Mutating a minibinder against archaeal ribonuclease P protein component 1

A glutamate set among leucines and isoleucines, on a helix near the N terminus, marks this site on archaeal ribonuclease P protein component 1. The binder is a 93-residue miniprotein. Every structure and every effect on binding here is a computed prediction, not a measurement.

Target sequence: MTADILRHELIGLEIEVVTSPNSSLVGIKGKIIDETRNTLRIQGRGKVLTIMKNAIVFRASIGGRIVEIDGSSIMGRPEDRIKK

Starting binder sequence: ESYYEVFERVLDEILEELRRRPSLSQAAAAALMQRRLREAKRRFPSRRELFRNSTVSYRDGRVRLRWAGIQFFAPDVITMAEALLAFAARTLQ

Predicted starting complex, target first:
């Protein structure tokens, strides 16, 4: 039903890392430009970072609304997430 | 009806109800949203996966939503519902 659709749902979101056990990640801002099974690629100012999904909770702007997304909840492929 | 159209109708109904009842606590509003999502599973059995395992709760000053395996947090239920509808527009077509 939604596997292919959910695969694209995160790409394009503008995000900011708000929580991480790795303090150097907190405050990183950028656009999600790619998603793998366990990582996000974030295009910031002049550089691309690859970050483990389960290393962050991030703030996202969606439809002009700010929500936080738990990166550990998006671990794995989109089709596997739907089952949970 | 498409998956998005069904989801939009359910979310719009939730938003209308919440806006009519601005005095609801966030806990009560979260319970209302969760109840409507679970009812929608029965209303639209051919689209039931849209609502499967969805939860909405209010705890520690935040609304927590689990939908499609993703966990979201927002400060209030109306913000959550509006964001979810916008998120679904990106993915359900």
């Amino acid at each position: 039903m939604t596997a292919d659709i959910l695969r694209h749902e995160l790409i394009g979101l503008e995000i900011e890392v708000v929580t991480s056990p790795n303090s150097s990640l907190v405050g990183i801002k950028g656009k999600i430009i790619d998603e793998t099974r366990n990582t996000l690629r974030i295009q910031g100012r002049g550089k691309v970072l690859t970050i483990m999904k389960n290393a962050i909770v991030f703030r996202a702007s969606i439809g002009g609304r700010i929500v936080e997304i738990d990166g550990s909840s998006i671990m794995g492929r989109p089709e596997d997430r739907i089952k949970k | 009806e498409s998956y998005y159209e069904v989801f939009e109708r359910v979310l719009d109904e939730i938003l209308e109800e919440l806006r009519r009842r601005p005095s609801l606590s966030q806990a009560a509003a979260a319970a209302l949203m969760q109840r409507r999502l679970r009812e929608a599973k029965r209303r639209f059995p051919s689209r039931r996966e849209l609502f499967r395992n969805s939860t909405v709760s209010y705890r520690d000053g935040r609304v927590r939503l689990r939908w499609a395996g993703i966990q979201f947090f927002a400060p209030d239920v109306i913000t959550m519902a509006e964001a979810l509808l916008a998120f679904a527009a990106r993915t359900l077509q």

In the starting model, binder strand 3 pairs with a target strand through backbone hydrogen bonds to target E68 and D70. Binder helix 3 lies across that distinctive glutamate, target E9, and across target L10, L13, I62 and R65. All mutations are in the binder, and each step starts from the best design so far.

Step 1 introduces Y3D/F73R, and predicted binding improves. On strand 3, F73 rests against target E68. The arginine keeps the backbone hydrogen bond to that residue and adds a salt bridge to target D70. In helix 1, D3 gives up the tyrosine's contact with target M1. A positive side chain plausibly suits this acidic strand, although the two mutations are not tested apart. Both are carried forward.

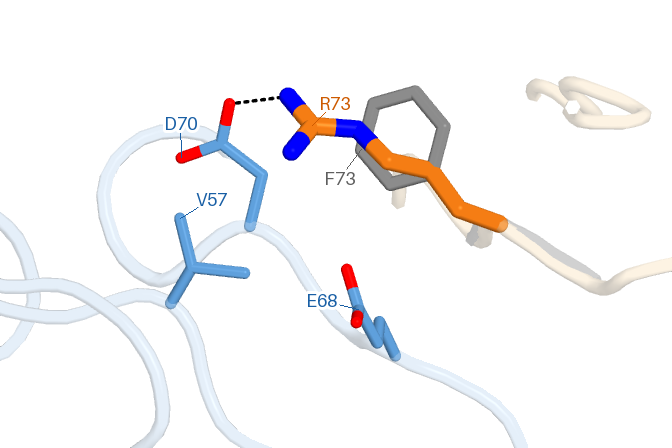
F73R beside target E68 and D70, with the old side chain in gray, the new one in orange and target residues in blue. Here and below, any dashes link polar atoms that lie close in one sampled model; some don't hold up in repeat predictions, and the text doesn't count them.

In step 2, the A68I/R73N variant has a looser modelled hold than the best design so far. Loop residue A68 only grazes the target, while isoleucine reaches target L6. N73 preserves the backbone pairing but, being short and neutral, drops the salt bridge to target D70. That loss may outweigh the new loop contact.

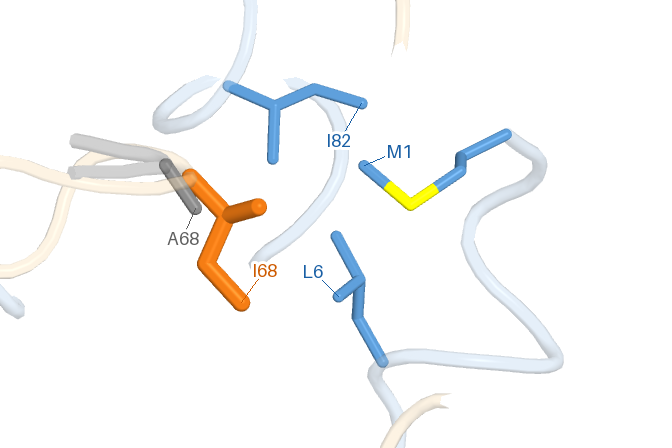
A68I with target M1, L6 and I82.

Incorporating A83L/F87W in step 3 is expected to reduce affinity sharply. Beforehand, these helix 3 residues face the target, A83 against its R65 and F87 against its E9, L10 and I62. The variant cannot be placed reliably, so its contacts are unknown. Enlarging two side chains a turn apart may crowd this face of the helix.

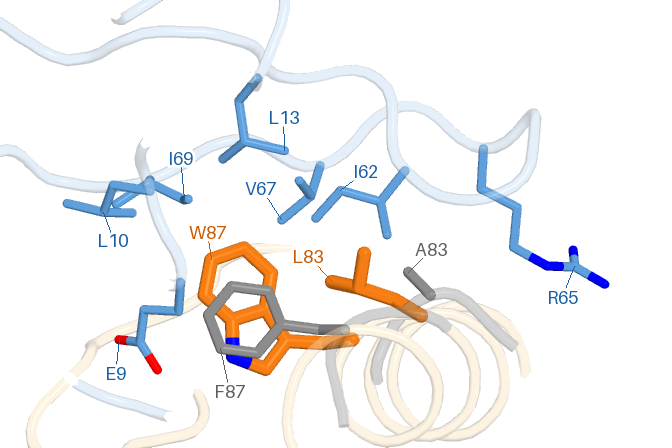
A83L/F87W with target E9, L10, I62, R65 and V67.

Step 4 gives the binder G69E/A74V, which is predicted to fall far short of the best design so far. Both original residues make only marginal contact. Now E69 in the loop meets target K84, and V74 on strand 3 meets target V67. These gains do not explain the result. One possibility is that the loop needs a backbone shape that glycine adopts more easily.

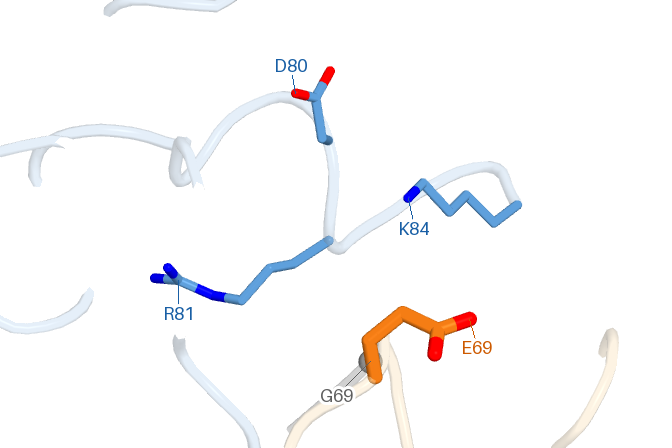
G69E with target D80, R81 and K84.

Step 5, W67Q/R73K: a large predicted impairment. On strand 2, W67 brushes target M1, and glutamine finds no lasting contact. K73 keeps the backbone bond to target E68 but makes no salt bridge to target D70, so positive charge alone does not guarantee that pairing. Removing a large aromatic side chain might also unsettle the binder's own fold.

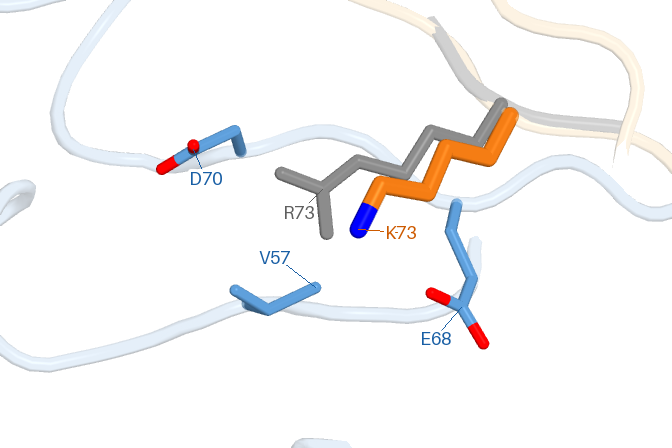
R73K with target V57, E68 and D70.

When R62Y/E82Y is introduced in step 6, predicted binding weakens. R62 on strand 2 forms a salt bridge with target E68, and E82 on helix 3 forms one with target R65. Y62 hardly reaches its partner, while Y82 still leans on the target arginine without offering a charge. The lost charge pairing is a likely cost, though it cannot be divided between the two positions here.

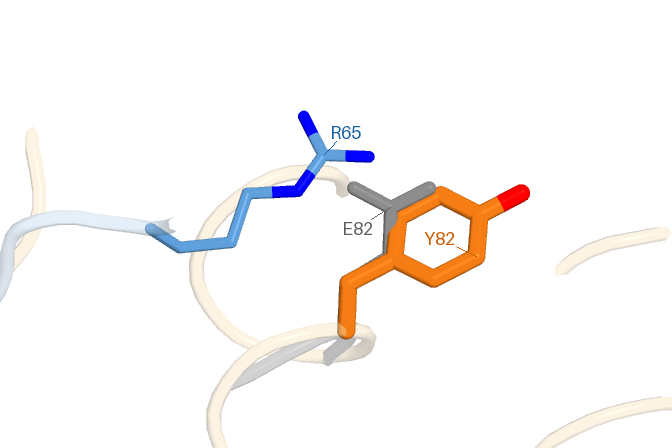
E82Y with target R65.

Judged against the best design so far, the R73L/R90N variant of step 7 has a much looser computed hold. L73 lies against target E68 but cannot bridge to target D70. On helix 3, R90 hydrogen-bonds to the backbone of target E9 and I11 and lies along target L13. Asparagine keeps none of this, probably because it is too short to span the gap. Both the strand and the helix lose polar anchors.

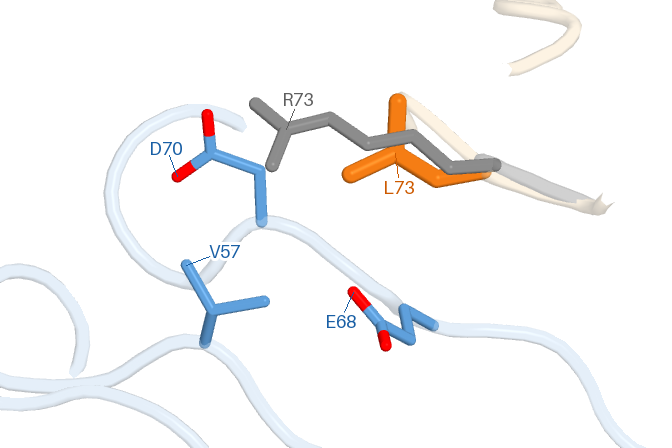
R73L with target V57, E68 and D70.

Incorporating I70V/F72Y in step 8 leaves predicted affinity about the same. These strand 3 residues keep their respective contacts with target I74 and I69. Both also reach target H8, the tyrosine through a hydrogen bond. Elsewhere, binder F7 and L50 gain contact with target I5, while binder F87 loses target L10 and binder T91 loses target E9. The gains and losses may cancel, and the pair is not kept.

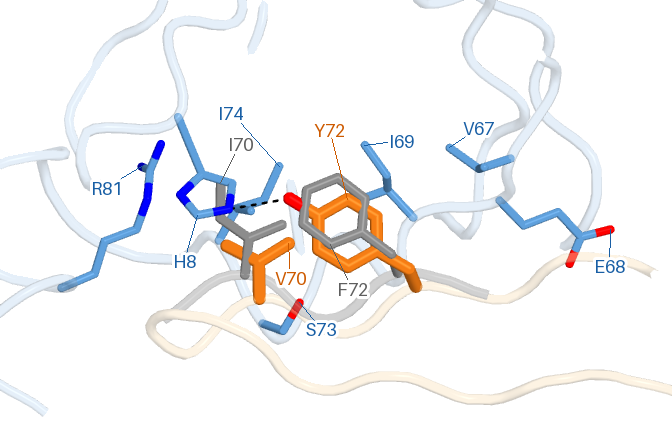
I70V/F72Y with target H8, I69 and I74.

The step 9 binder carries T79K/F87W and is predicted to bind less well than the best design so far. On helix 3, K79 loses the threonine's contact with target R65, perhaps because like charges repel. W87 retains the phenylalanine's partners and extends to target L13 and I69. The larger ring therefore fits in this model, but its wider reach brings the pair no net benefit.

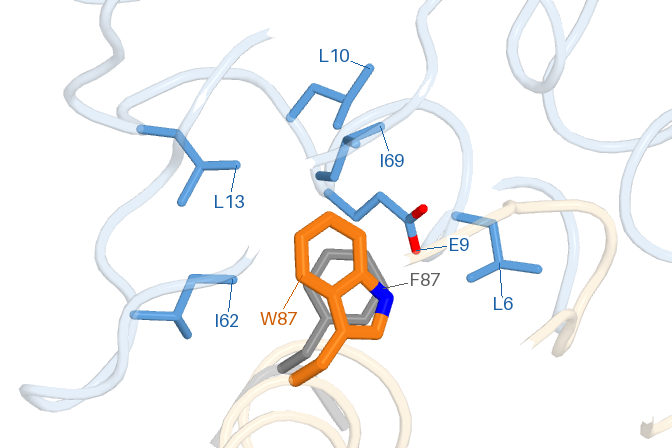
F87W with target E9, L10, L13, I62 and I69.

Step 10, N53Y/I70N: a severe impairment in the prediction. Before the change, loop residue N53 hydrogen-bonds to the backbone of target K84, and I70 sits against target I74. No dependable arrangement of the complex emerges afterward. A polar amide is probably a poor partner for the target isoleucine, though the bulky tyrosine could also contribute.

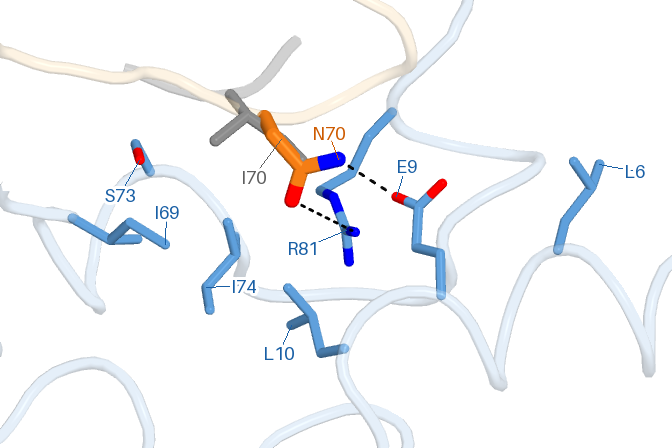
I70N with target E9, L10, I69 and I74.

With A68G/Q71V introduced in step 11, modelled binding improves. Where A68 only skims the target, G68 makes a backbone hydrogen bond to target H8. V71 keeps the glutamine's backbone bonds to target D70 and S73 and rests against both. Binder Y4, F7 and L50 gain contact with target I5, while binder F87 and T91 lose target E9. Glycine may let the loop settle, and valine generally favors strands, but neither effect is isolated. Both mutations join Y3D/F73R.

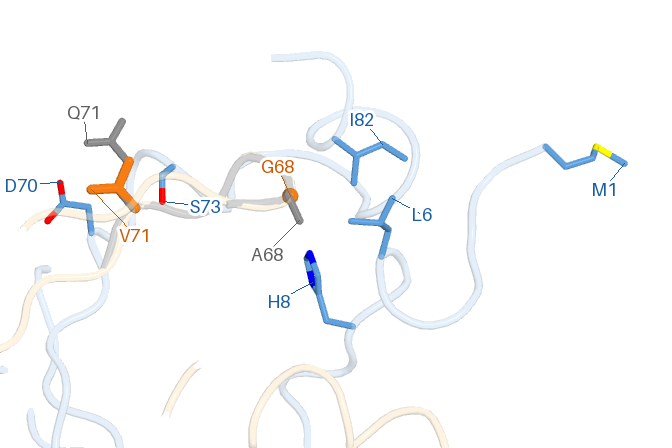
A68G/Q71V with target H8, D70 and S73.

In step 12, the predicted hold of F87I/R90Q is far looser than that of the best design so far. F87 at this stage touches target H8, L10 and I62, and the smaller isoleucine loses the leucine. Q90 gives up the arginine's bonds to the backbone of target E9 and I11 and only skirts target H8 and L13. This stretch of helix 3 seems to need side chains with more reach.

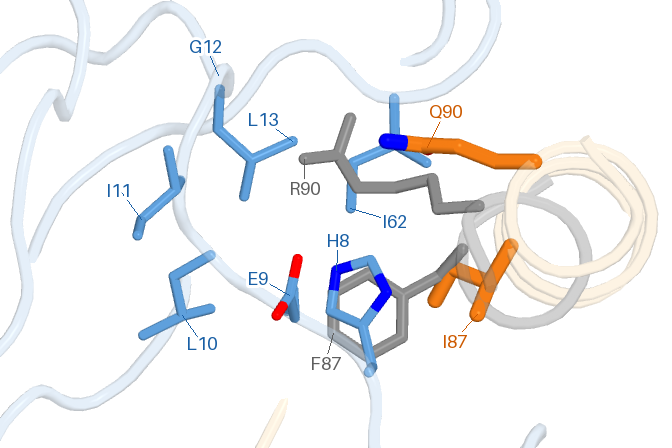
F87I/R90Q with target H8, E9, L10, I11, L13 and I62.

Incorporating W67L/T91F in step 13 greatly reduces expected affinity. W67 now nestles against target I5 and L6, whereas leucine scarcely reaches the latter. Near the end of helix 3, F91 trades the threonine's contacts with target D4 and I5 for target H8 and E9. Binder L50 also loses target I5. Uncovering this hydrophobic part of the target helix is a plausible cause.

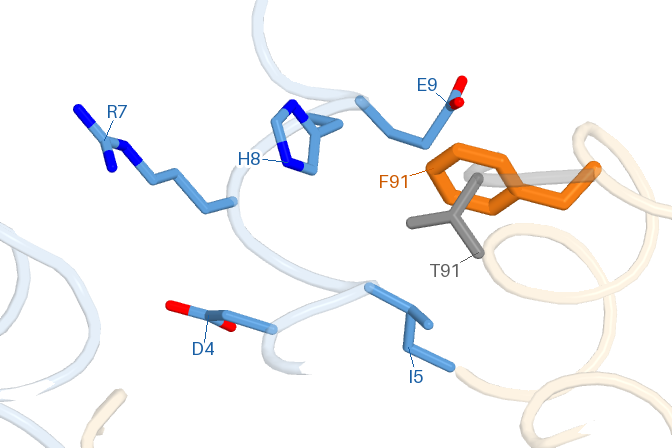
T91F with target D4, I5, H8 and E9.

Step 14 tests the binder with R66L/F87D, which falls far behind the best design so far in predicted binding. R66 on strand 2 has only a glancing contact with target K84, while F87 sits against target H8, L10 and I62. The variant has no trustworthy placement. Putting a carboxylate against leucine and isoleucine is likely to be costly, although R66L may share the blame.

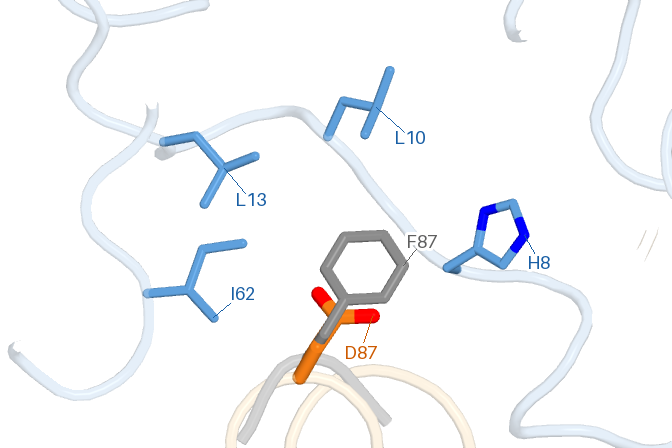
F87D laid onto the earlier design's pose, with target H8, L10, L13 and I62.

Step 15, T91I/L92W: a predicted improvement. At the end of helix 3, I91 touches target I5 and E9, where threonine touches target D4 and I5. L92 has no stable partner, but tryptophan covers target M1 and I5. Binder R52 gains a salt bridge to target E9, and binder R66 bonds to the backbone of target K84, while binder Y4, F7 and L50 release target I5. Together, the larger nonpolar side chains may cover the target's N-terminal patch better. Both are carried forward.

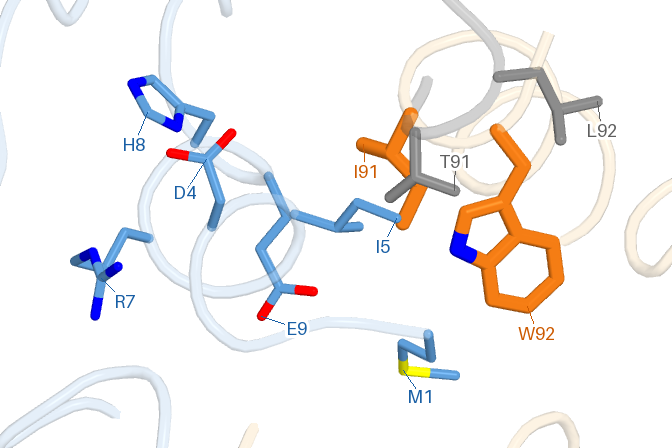
T91I/L92W with target M1, D4, I5 and E9.

When step 16 introduces R73I/E82D, computed binding stays about the same. I73 keeps the backbone pairing with target E68 and D82 still touches target R65, but each loses its salt bridge. Binder R64 now pairs with target D70 in place of R73. That substitute may explain why losing the arginine is tolerated here, unlike in earlier steps. Neither mutation is kept.

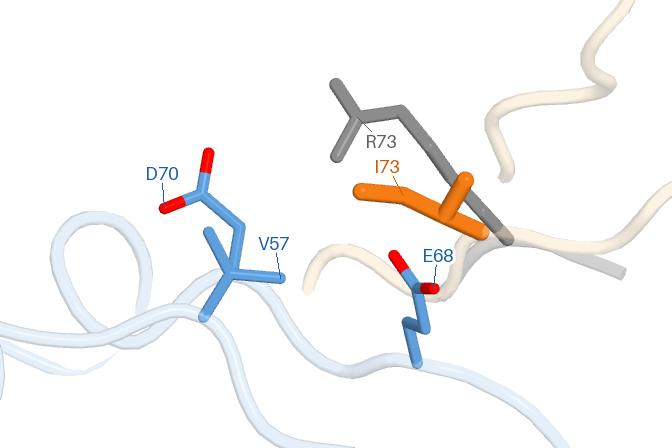
R73I with target V57, E68 and D70.

The modelled hold of N53D/I91V in step 17 is neither firmer nor looser than that of the best design so far. D53 loses the asparagine's hydrogen bond to the backbone of target K83 and its contact with target K84. V91 keeps target E9 but no longer reaches target I5. These contacts appear dispensable, or are offset by a new bond from binder E49 to the backbone of target M1. The variant is set aside.

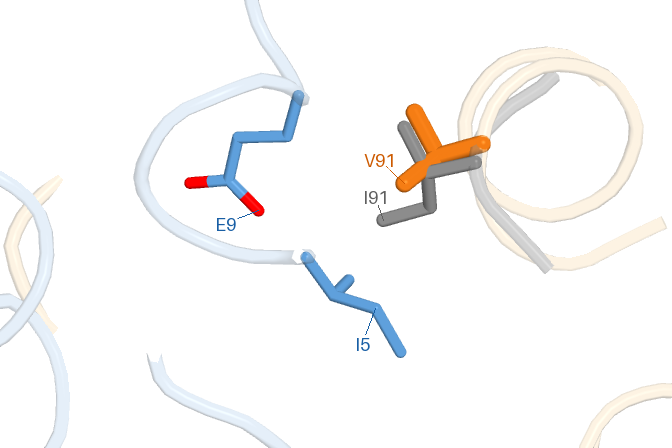
I91V with target I5 and E9.

Incorporating E82Y/F87W in step 18 does not appreciably alter predicted affinity. Y82 stays against target R65 without the salt bridge. W87 keeps the phenylalanine's contacts, hydrogen-bonds to target E9 and spreads to target L13 and I69. A gain may balance a loss, and the pair is not adopted. Since tryptophan is tolerated here, A83L and T79K become more suspect in steps 3 and 9, though the surrounding design has changed.

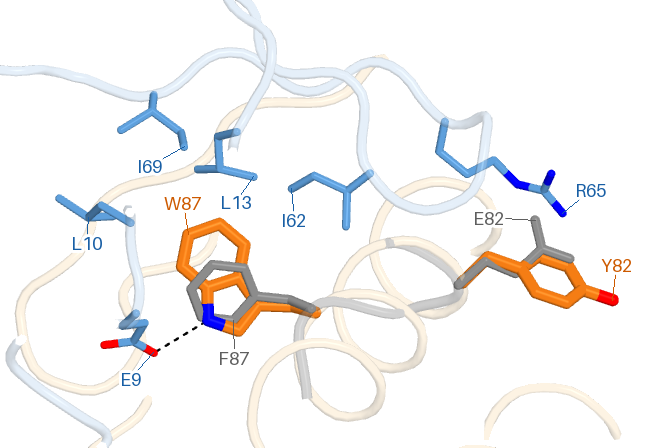
E82Y/F87W with target E9, L13, I62, R65 and I69.

In step 19 the binder carries E49R/N53D and is predicted to underperform the best design so far. Loop residue E49 lightly touches target M1 and I82, and arginine makes a hydrogen bond to the backbone of the latter. D53 again loses the bond to target K83 and only grazes target K84. Because N53D is tolerated in step 17, E49R or the combination is the likelier cause, but the contacts do not show why.

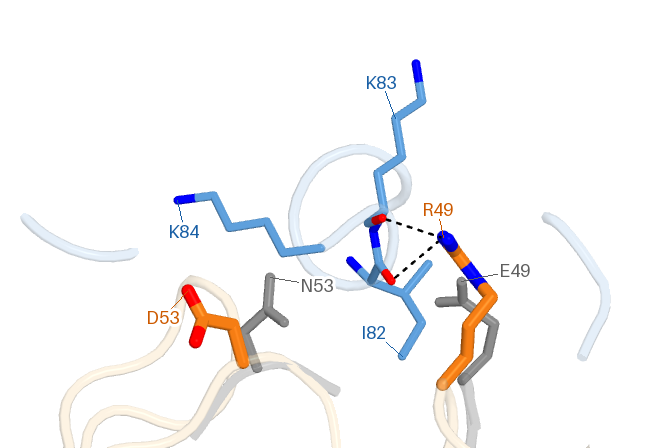
E49R/N53D with target I82, K83 and K84.

The best design overall is the one from step 15, carrying Y3D/A68G/Q71V/F73R/T91I/L92W. Its predicted binding is far better than that of the starting design, and its interface is modelled with confidence.

Final binder sequence: ESDYEVFERVLDEILEELRRRPSLSQAAAAALMQRRLREAKRRFPSRRELFRNSTVSYRDGRVRLRWGGIVFRAPDVITMAEALLAFAARIWQ

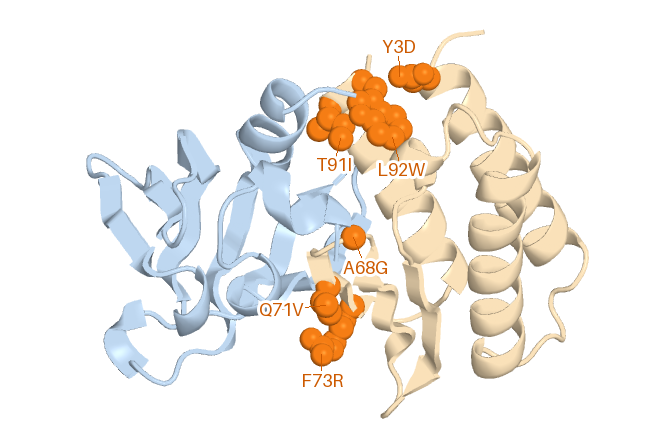
The whole final complex, with the target in pale blue, the binder in pale orange and the side chains that differ from the start as orange spheres.

The predictions favor a binder that pairs a strand with the target's acidic strand and lays a helix over the neighboring hydrophobic surface. Since the mutations come in pairs, preferences at single positions are inferences. On the binder strand, positions 71 and 73 supply backbone bonds to target D70 and E68, with valine and arginine in the best design. Position 70 suits a branched nonpolar side chain against target I74, and position 72 an aromatic ring against target I69. The target's acids appear to want arginine partners: binder R62 for E68, and binder R73 or R64 for D70. Just ahead of the strand, the favored binder keeps W67 and has glycines at 68 and 69.

On the binder helix, the predictions favor an aromatic residue at 87 against target L10 and I62, arginine at 90 to reach the backbone of target E9 and I11, and isoleucine or valine at 91 beside a tryptophan at 92 that covers target M1 and I5. The salt bridge from binder E82 and the contacts of binder N53 look more negotiable. The changes to avoid are polar or charged residues at binder 70 and 87, shorter side chains at 67 and 90, added bulk at 83 and 87 together, and any that leave target D70 without a charged partner.